# Substitutions in an antibody Fv directed at the bacterial co-chaperonin GroES

GroES target sequence: MKLVPLGDRVVLKQMEAEETTKSGIVLPGQSKEKPQQAEVVAVGPGTEDVKMEVKKGDMVIYSKYAGTEVKLEKEEYIIVKQSDILAVVK

Starting Fv sequence: VH: EVQLVQSGAEVKKPGSSVKVSCKASGGSSSLLAVSWVRQAPGQGLEWMGGIMPIFDDINYAQKFQGRVTITADESTSTAYMELSSLRSEDTAVYYCARRPPSFFDRPLESWGQGTLVTVSS VL: NFMLTQPHSVSESPGKTVTISCTRSSGSIGSNLVYWYQQRPGSAPTTVIYRNNKRPSGVPDRFSGSIDSSSNSASLTISGLKTEDEADYYCQSADRSIDVIVFGGGTKLTVL

Modelled complex:
Amino acid sequence: MKLVPLGDRVVLKQMEAEETTKSGIVLPGQSKEKPQQAEVVAVGPGTEDVKMEVKKGDMVIYSKYAGTEVKLEKEEYIIVKQSDILAVVK
Amino acid sequence: EVQLVQSGAEVKKPGSSVKVSCKASGGSSSLLAVSWVRQAPGQGLEWMGGIMPIFDDINYAQKFQGRVTITADESTSTAYMELSSLRSEDTAVYYCARRPPSFFDRPLESWGQGTLVTVSS
Amino acid sequence: NFMLTQPHSVSESPGKTVTISCTRSSGSIGSNLVYWYQQRPGSAPTTVIYRNNKRPSGVPDRFSGSIDSSSNSASLTISGLKTEDEADYYCQSADRSIDVIVFGGGTKLTVL
Repeated sequence: MKLVPLGDRVVLKQMEAEETTKSGIVLPGQSKEKPQQAEVVAVGPGTEDVKMEVKKGDMVIYSKYAGTEVKLEKEEYIIVKQSDILAVVK
Repeated sequence: EVQLVQSGAEVKKPGSSVKVSCKASGGSSSLLAVSWVRQAPGQGLEWMGGIMPIFDDINYAQKFQGRVTITADESTSTAYMELSSLRSEDTAVYYCARRPPSFFDRPLESWGQGTLVTVSS
Repeated sequence: NFMLTQPHSVSESPGKTVTISCTRSSGSIGSNLVYWYQQRPGSAPTTVIYRNNKRPSGVPDRFSGSIDSSSNSASLTISGLKTEDEADYYCQSADRSIDVIVFGGGTKLTVL
């Protein structure tokens, strides 16, 4: 089975979240509503109007409510448009 | 949990090739991503390359570029490593190891039992 | 292309603490995750630390990992040393931009 993004789409793999506060108290739901951090694992070819600016292996911040969740072989991925990627973490 | 079972030990002549298999079974039988790591007698671990079949991604360590071919057959959950133009210094135990399909987070979580390849005349 | 340098061997008495270093030659140690593997003679390696400082289920809490950005190194610390800890230990890191995995040269731990 192969997962190939089309157009200006990007496949992301979410990073595990750290939810511990400085005091050691875990606050339910605090980090779940923030933009998520993810790794770019596949990049589409782009379109006539959109050149791809991210590459495989980039760490990115994206909007949590963007994109489509996909589960393949017990692994979870998210497919987003490049425009839903907010920043690359250097 | 996932088990990786490798093909048996081989004795090869210099100049020949060897192809080692690595079959995933139990738990999730998916290969996900597989790395090949060798260990010469009394030496450390040496990464040779890896494959992520879901993204058609294959990478080789520069040292082995041109001599190593890594493939996978998802229908049998089996990865293969073929090393050509064998020399005596290629005598080693060859391991396969399964990892998550990620470029950033690369733990080798499940290891095969190892395959001894001996290169001698 | 980078190297991970470990001491060739370390030794210490039962009940004591040992630290094994893993120094990265180029690029920041903090830019990629570090893993530690234990290998006993005749066996495949097993993971004792993943993602810099986390323990898999079944690994005793006397195993710990840390990162020191100032020396560009990672460390594996084993406290309350036991004779069964005698093994070879390898650090591992990566360069995600070129999709390579690099192992340290390995450290033989002897428990006297």

The site consists mainly of GroES strands and loops, where hydrophobic residues (Leu3, Met15, Val41, Met59) lie among charged ones (Lys2, Lys13, Glu39, Lys56, Glu75). The Fv meets it chiefly through CDR-H2 and CDR-H3. Numbering is sequential along each chain and follows no antibody scheme.

All structures and binding effects described here are computed, not measured. Each variant is built on and compared with the template, the best design up to that point.

(1) For heavy-chain Pro101Tyr, the predicted result is much poorer binding. In CDR-H3, the proline rests against target Lys13 and Glu75, whereas the tyrosine variant cannot be placed reliably. The position may need proline's compactness or its restraint on the backbone.

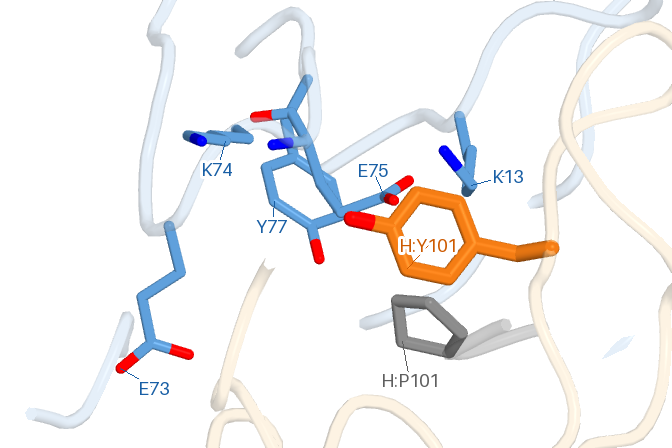
Heavy-chain Pro101Tyr is laid onto the template's pose near target Lys13 and Glu75, with the old side chain gray, the new one orange and target residues blue. The close-ups each come from a single predicted structure, whose polar contacts are dashed; the discussion ignores those that don't recur across predictions.

(2) In this binder, heavy-chain Phe103Trp + Phe104Leu reduces predicted binding. Both CDR-H3 phenylalanines hydrogen-bond to target Glu39 through their backbones. The first lies against target Val41, Lys56 and Gly57, and the second covers target Met15 and Met59. The variant's pose is uncertain, and either enlarging one ring or removing the other could spoil the fit.

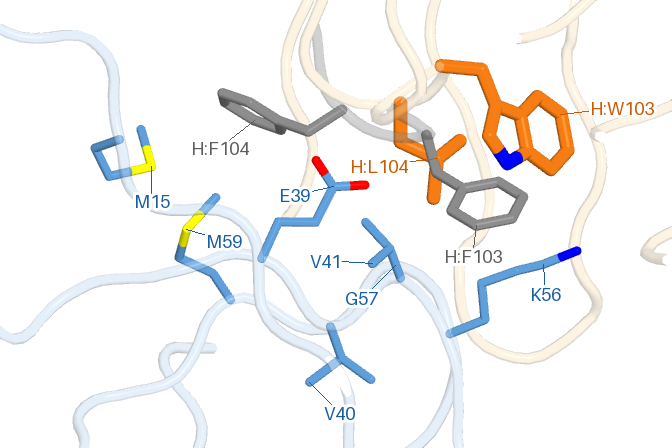
Heavy-chain Phe103Trp + Phe104Leu is shown with target Met15, Glu39, Val41 and Met59.

(3) Carrying heavy-chain Ser30Ile + Arg106Thr, the Fv is predicted to bind better, and it becomes the template. CDR-H1 position 30 gives up its hydrogen bond to target Glu73, while CDR-H3 position 106 has no persistent contact before or after. Heavy-chain Phe55 gains a backbone hydrogen bond to target Lys56 and heavy-chain Ser102 meets target Lys13, but some packing is lost elsewhere. These shifts do not clearly explain the gain or assign it to either substitution.

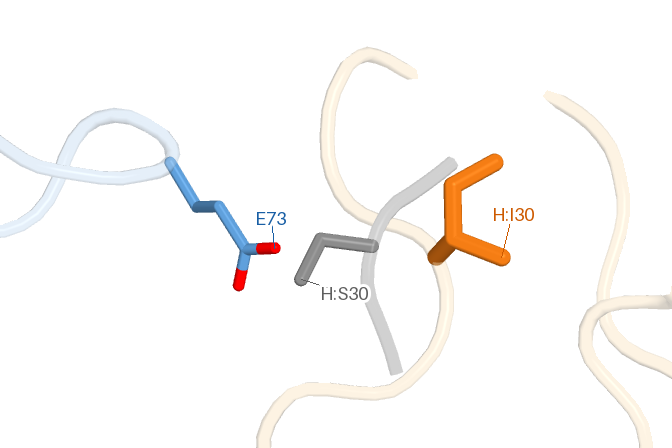
Heavy-chain Ser30Ile is shown with target Glu73.

(4) If heavy-chain Ser102Gly is introduced, GroES is expected to find the Fv a looser partner. The CDR-H3 serine hydrogen-bonds to target Glu39 and contacts Lys13, whereas glycine only grazes target Glu39 and Val41. Loss of the hydroxyl, perhaps with added loop flexibility, is a likely cause.

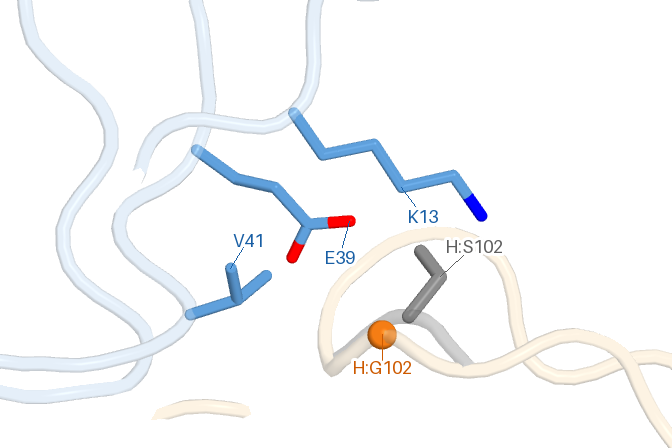
Heavy-chain Ser102Gly is shown with target Lys13, Glu39 and Val41.

(5) Heavy-chain Phe104Tyr is introduced, and the computed outcome is improved binding. Tyrosine preserves the packing against target Met15 and Met59 and the backbone hydrogen bond to Glu39, while light-chain Arg96 gains contact with target Met59. The added hydroxyl has no evident partner, so the contacts explain the gain only partly. The substitution is carried forward.

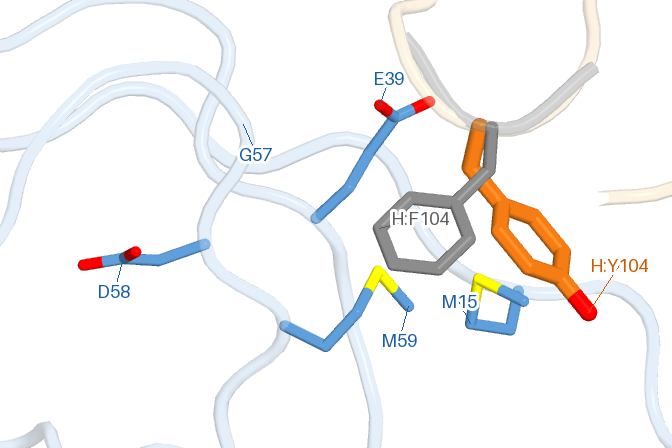
Heavy-chain Phe104Tyr is shown with target Met15, Glu39 and Met59.

(6) The substitution evaluated is light-chain Arg96Asp, and the resulting Fv is modelled as a far looser binder. The CDR-L3 arginine hydrogen-bonds to the backbone of target Gly57 and leans on Met59. No dependable pose emerges with aspartate, which is shorter, lacks a side-chain donor and may be repelled by target Asp58.

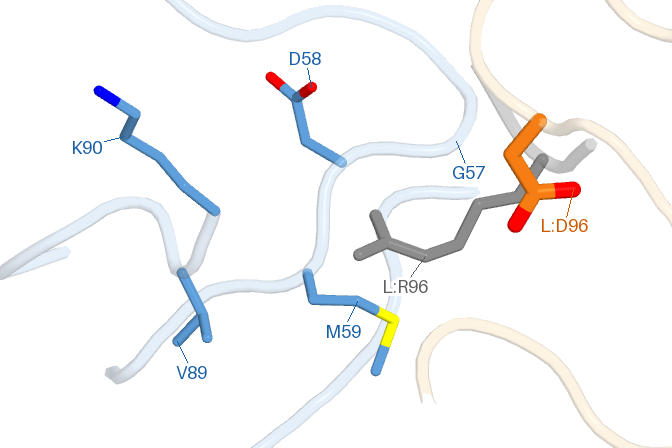
Light-chain Arg96Asp is laid onto the template's pose near target Gly57, Asp58 and Met59.

(7) For heavy-chain Phe103Ser, the prediction is much poorer binding. The variant has no well-defined placement on GroES. Serine is probably too small and polar to replace the ring that covers target Val41, Lys56 and Gly57.

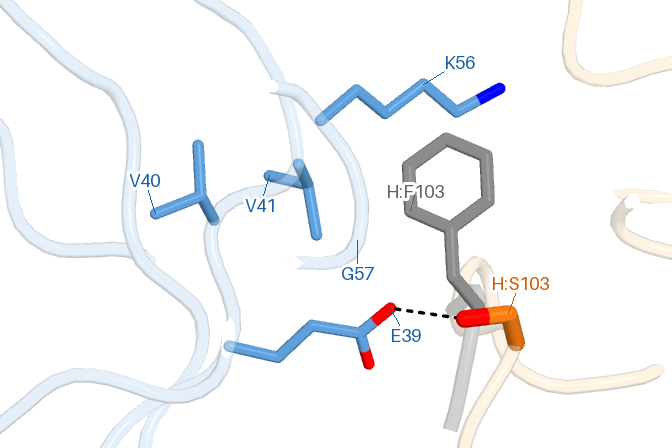
Heavy-chain Phe103Ser is shown with target Val41, Lys56 and Gly57.

(8) In this binder, heavy-chain Pro53Thr + Phe103Tyr leaves predicted binding about the same. Either residue at CDR-H2 position 53 only brushes target Met1 and Lys2. Heavy-chain Tyr103 reproduces the phenylalanine's contacts, suggesting that the shared ring is what matters. The template stays as it is.

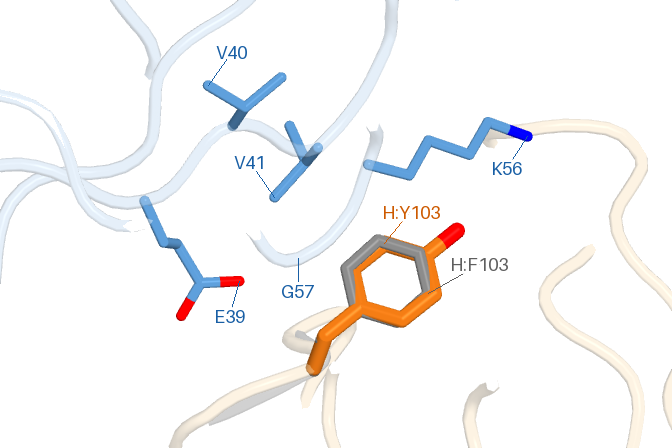
Heavy-chain Phe103Tyr is shown with target Glu39, Val41, Lys56 and Gly57.

(9) Carrying light-chain Arg96Phe, the Fv is impaired in predicted binding. Phenylalanine cannot supply arginine's hydrogen bond to target Gly57 and makes no lasting contact, even with target Met59. Heavy-chain Tyr104 picks up a bond to the same glycine backbone, apparently without making up the loss.

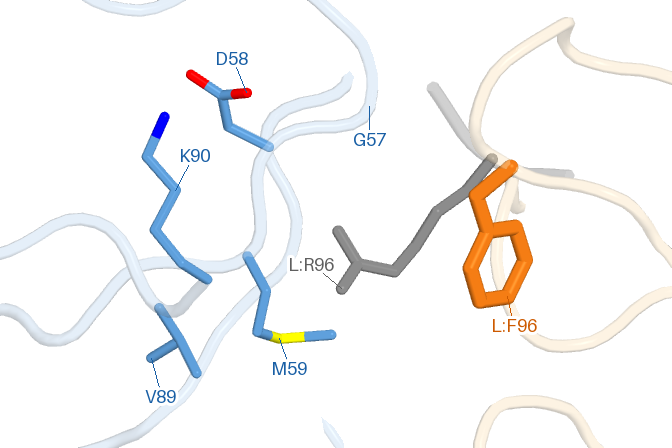
Light-chain Arg96Phe is shown with target Gly57 and Met59.

(10) With heavy-chain Ile30Val, GroES is expected to find the Fv an essentially unchanged partner. Isoleucine lies against target Glu73 in the current template, and valine does likewise, so the extra carbon seems dispensable. The template keeps isoleucine.

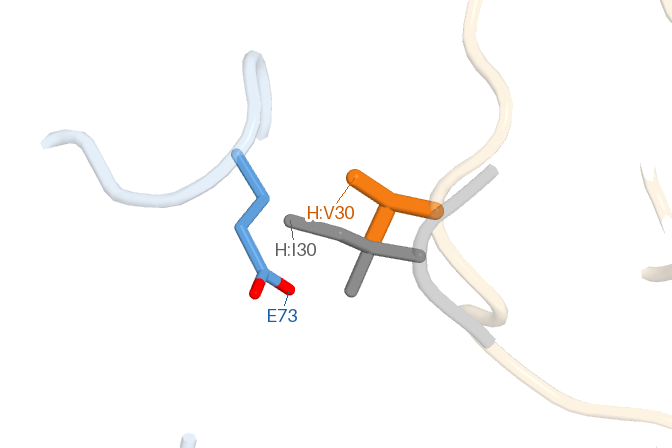
Heavy-chain Ile30Val is shown with target Glu73.

(11) Heavy-chain Asp56Ile + light-chain Arg96Asn is introduced, and the computed outcome is a steep decline in binding. In CDR-H2, isoleucine still touches target Lys2 but forfeits aspartate's salt bridge to it. Asparagine keeps the hydrogen bond to target Gly57 but no longer reaches Met59. Either loss may contribute, and their shares cannot be separated.

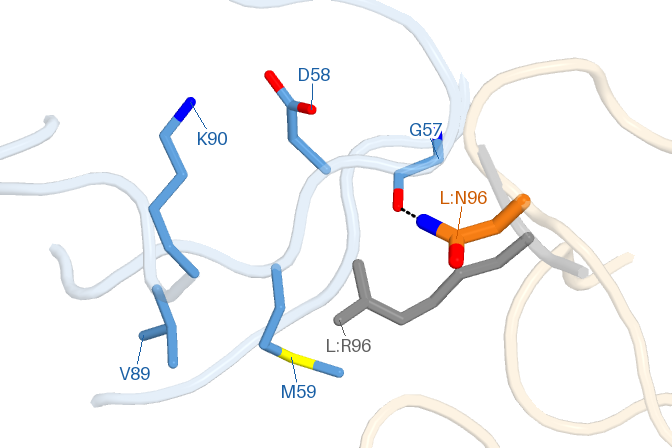
Light-chain Arg96Asn is shown with target Gly57 and Met59.

(12) The pair evaluated is heavy-chain Phe103Tyr + Tyr104Phe, and the resulting Fv is modelled as a looser binder. Both rings keep their contacts, but heavy-chain Asp57 loses its salt bridge to target Lys56, and light-chain Arg96 leaves target Met59. Given variants 5 and 8, the return to phenylalanine at position 104 is the likelier cause.

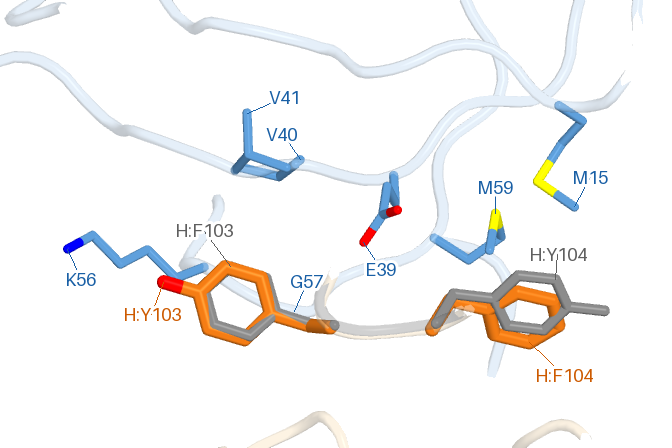
Heavy-chain Phe103Tyr + Tyr104Phe is shown with target Met15, Glu39, Lys56 and Met59.

(13) For light-chain Asp99His, the predicted result is improved binding. The CDR-L3 aspartate has no stable contact, despite a charge complementary to target Lys56. Histidine lies against that lysine and hydrogen-bonds to its backbone, which plausibly explains the gain. Heavy-chain Leu32, Phe55 and Pro101 also add packing. This variant becomes the template.

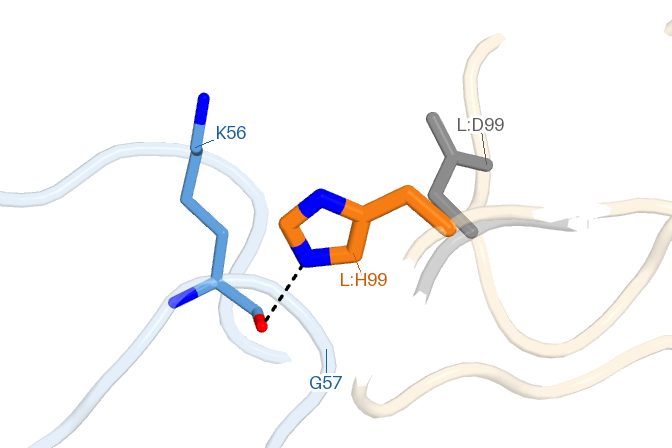
Light-chain Asp99His is shown with target Lys56 and Gly57.

(14) In this binder, heavy-chain Pro101Asp + Tyr104Gly sharply reduces predicted binding. No reliable pose is obtained. Glycine removes the ring covering target Met15, Glu39 and Met59, while aspartate would bring a negative charge near target Glu75. Both could also loosen CDR-H3, and neither can be singled out.

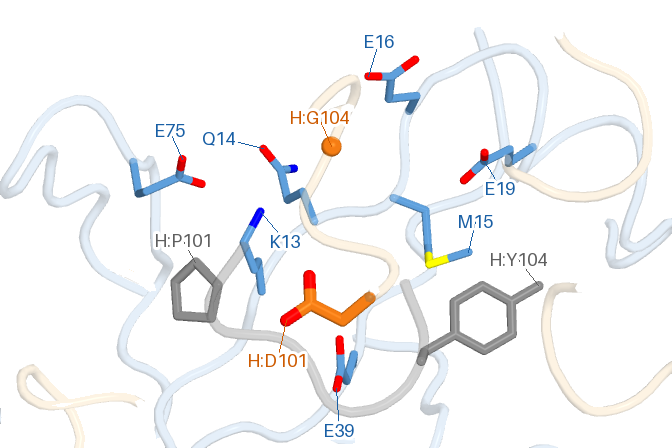
Heavy-chain Pro101Asp + Tyr104Gly is laid onto the template's pose near target Lys13, Met15, Glu39 and Glu75.

(15) Carrying heavy-chain Ile54Met + light-chain Arg96Leu, the Fv is predicted to bind less well than the template. In CDR-H2, methionine keeps the backbone hydrogen bond with target Leu3 and trades contact with target Leu72 for Met1 and Glu73. Leucine loses arginine's hold on target Gly57 and Met59, and heavy-chain Phe103 slips off target Val41. Variant 9 suggests that losing arginine contributes, though the methionine's own effect is unresolved.

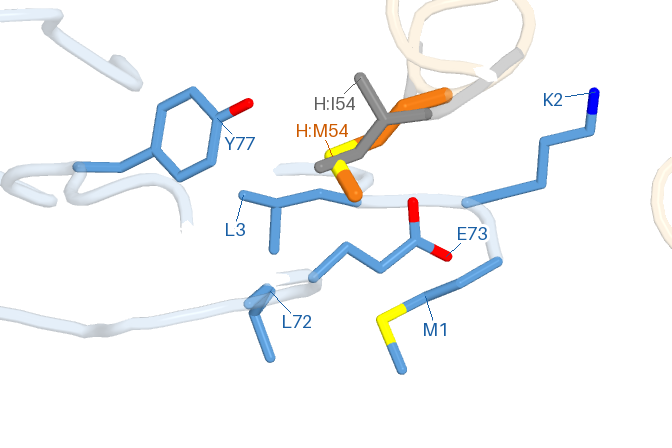
Heavy-chain Ile54Met is shown with target Met1, Leu3, Leu72 and Glu73.

Variant 13 ranks highest in the series and is predicted to bind far better than the starting Fv, with a confidently modelled interface. It carries heavy-chain Ser30Ile + Phe104Tyr + Arg106Thr and light-chain Asp99His.

Final Fv sequence: VH: EVQLVQSGAEVKKPGSSVKVSCKASGGSSILLAVSWVRQAPGQGLEWMGGIMPIFDDINYAQKFQGRVTITADESTSTAYMELSSLRSEDTAVYYCARRPPSFYDTPLESWGQGTLVTVSS VL: NFMLTQPHSVSESPGKTVTISCTRSSGSIGSNLVYWYQQRPGSAPTTVIYRNNKRPSGVPDRFSGSIDSSSNSASLTISGLKTEDEADYYCQSADRSIHVIVFGGGTKLTVL

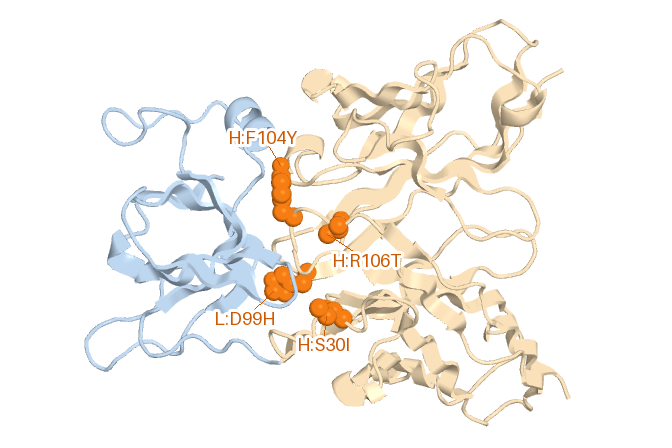
The final complex is shown with GroES pale blue, the Fv pale orange and side chains that differ from the start as orange spheres.

Against this GroES surface, the predictions favor a CDR-H3 with proline at heavy-chain 101, serine at 102 to bond with target Glu39, and aromatic rings at the next two positions. Phenylalanine or tyrosine suits heavy-chain 103, over target Val41, while tyrosine is preferred at heavy-chain 104, over target Met15 and Met59. They also favor light-chain Arg96 and His99, which each combine packing with a hydrogen bond to the target backbone, at Gly57 and Lys56 respectively.

In CDR-H2, the best designs retain hydrophobic heavy-chain Ile54 and Phe55 around target Leu3, and acidic heavy-chain Asp56 and Asp57 opposite target Lys2 and Lys56, although none is varied alone. Heavy-chain 30 accepts isoleucine or valine. The predictions disfavor replacing heavy-chain Pro101, stripping the side chain from heavy-chain 102, putting small residues in place of the CDR-H3 rings, and exchanging light-chain Arg96, especially for aspartate.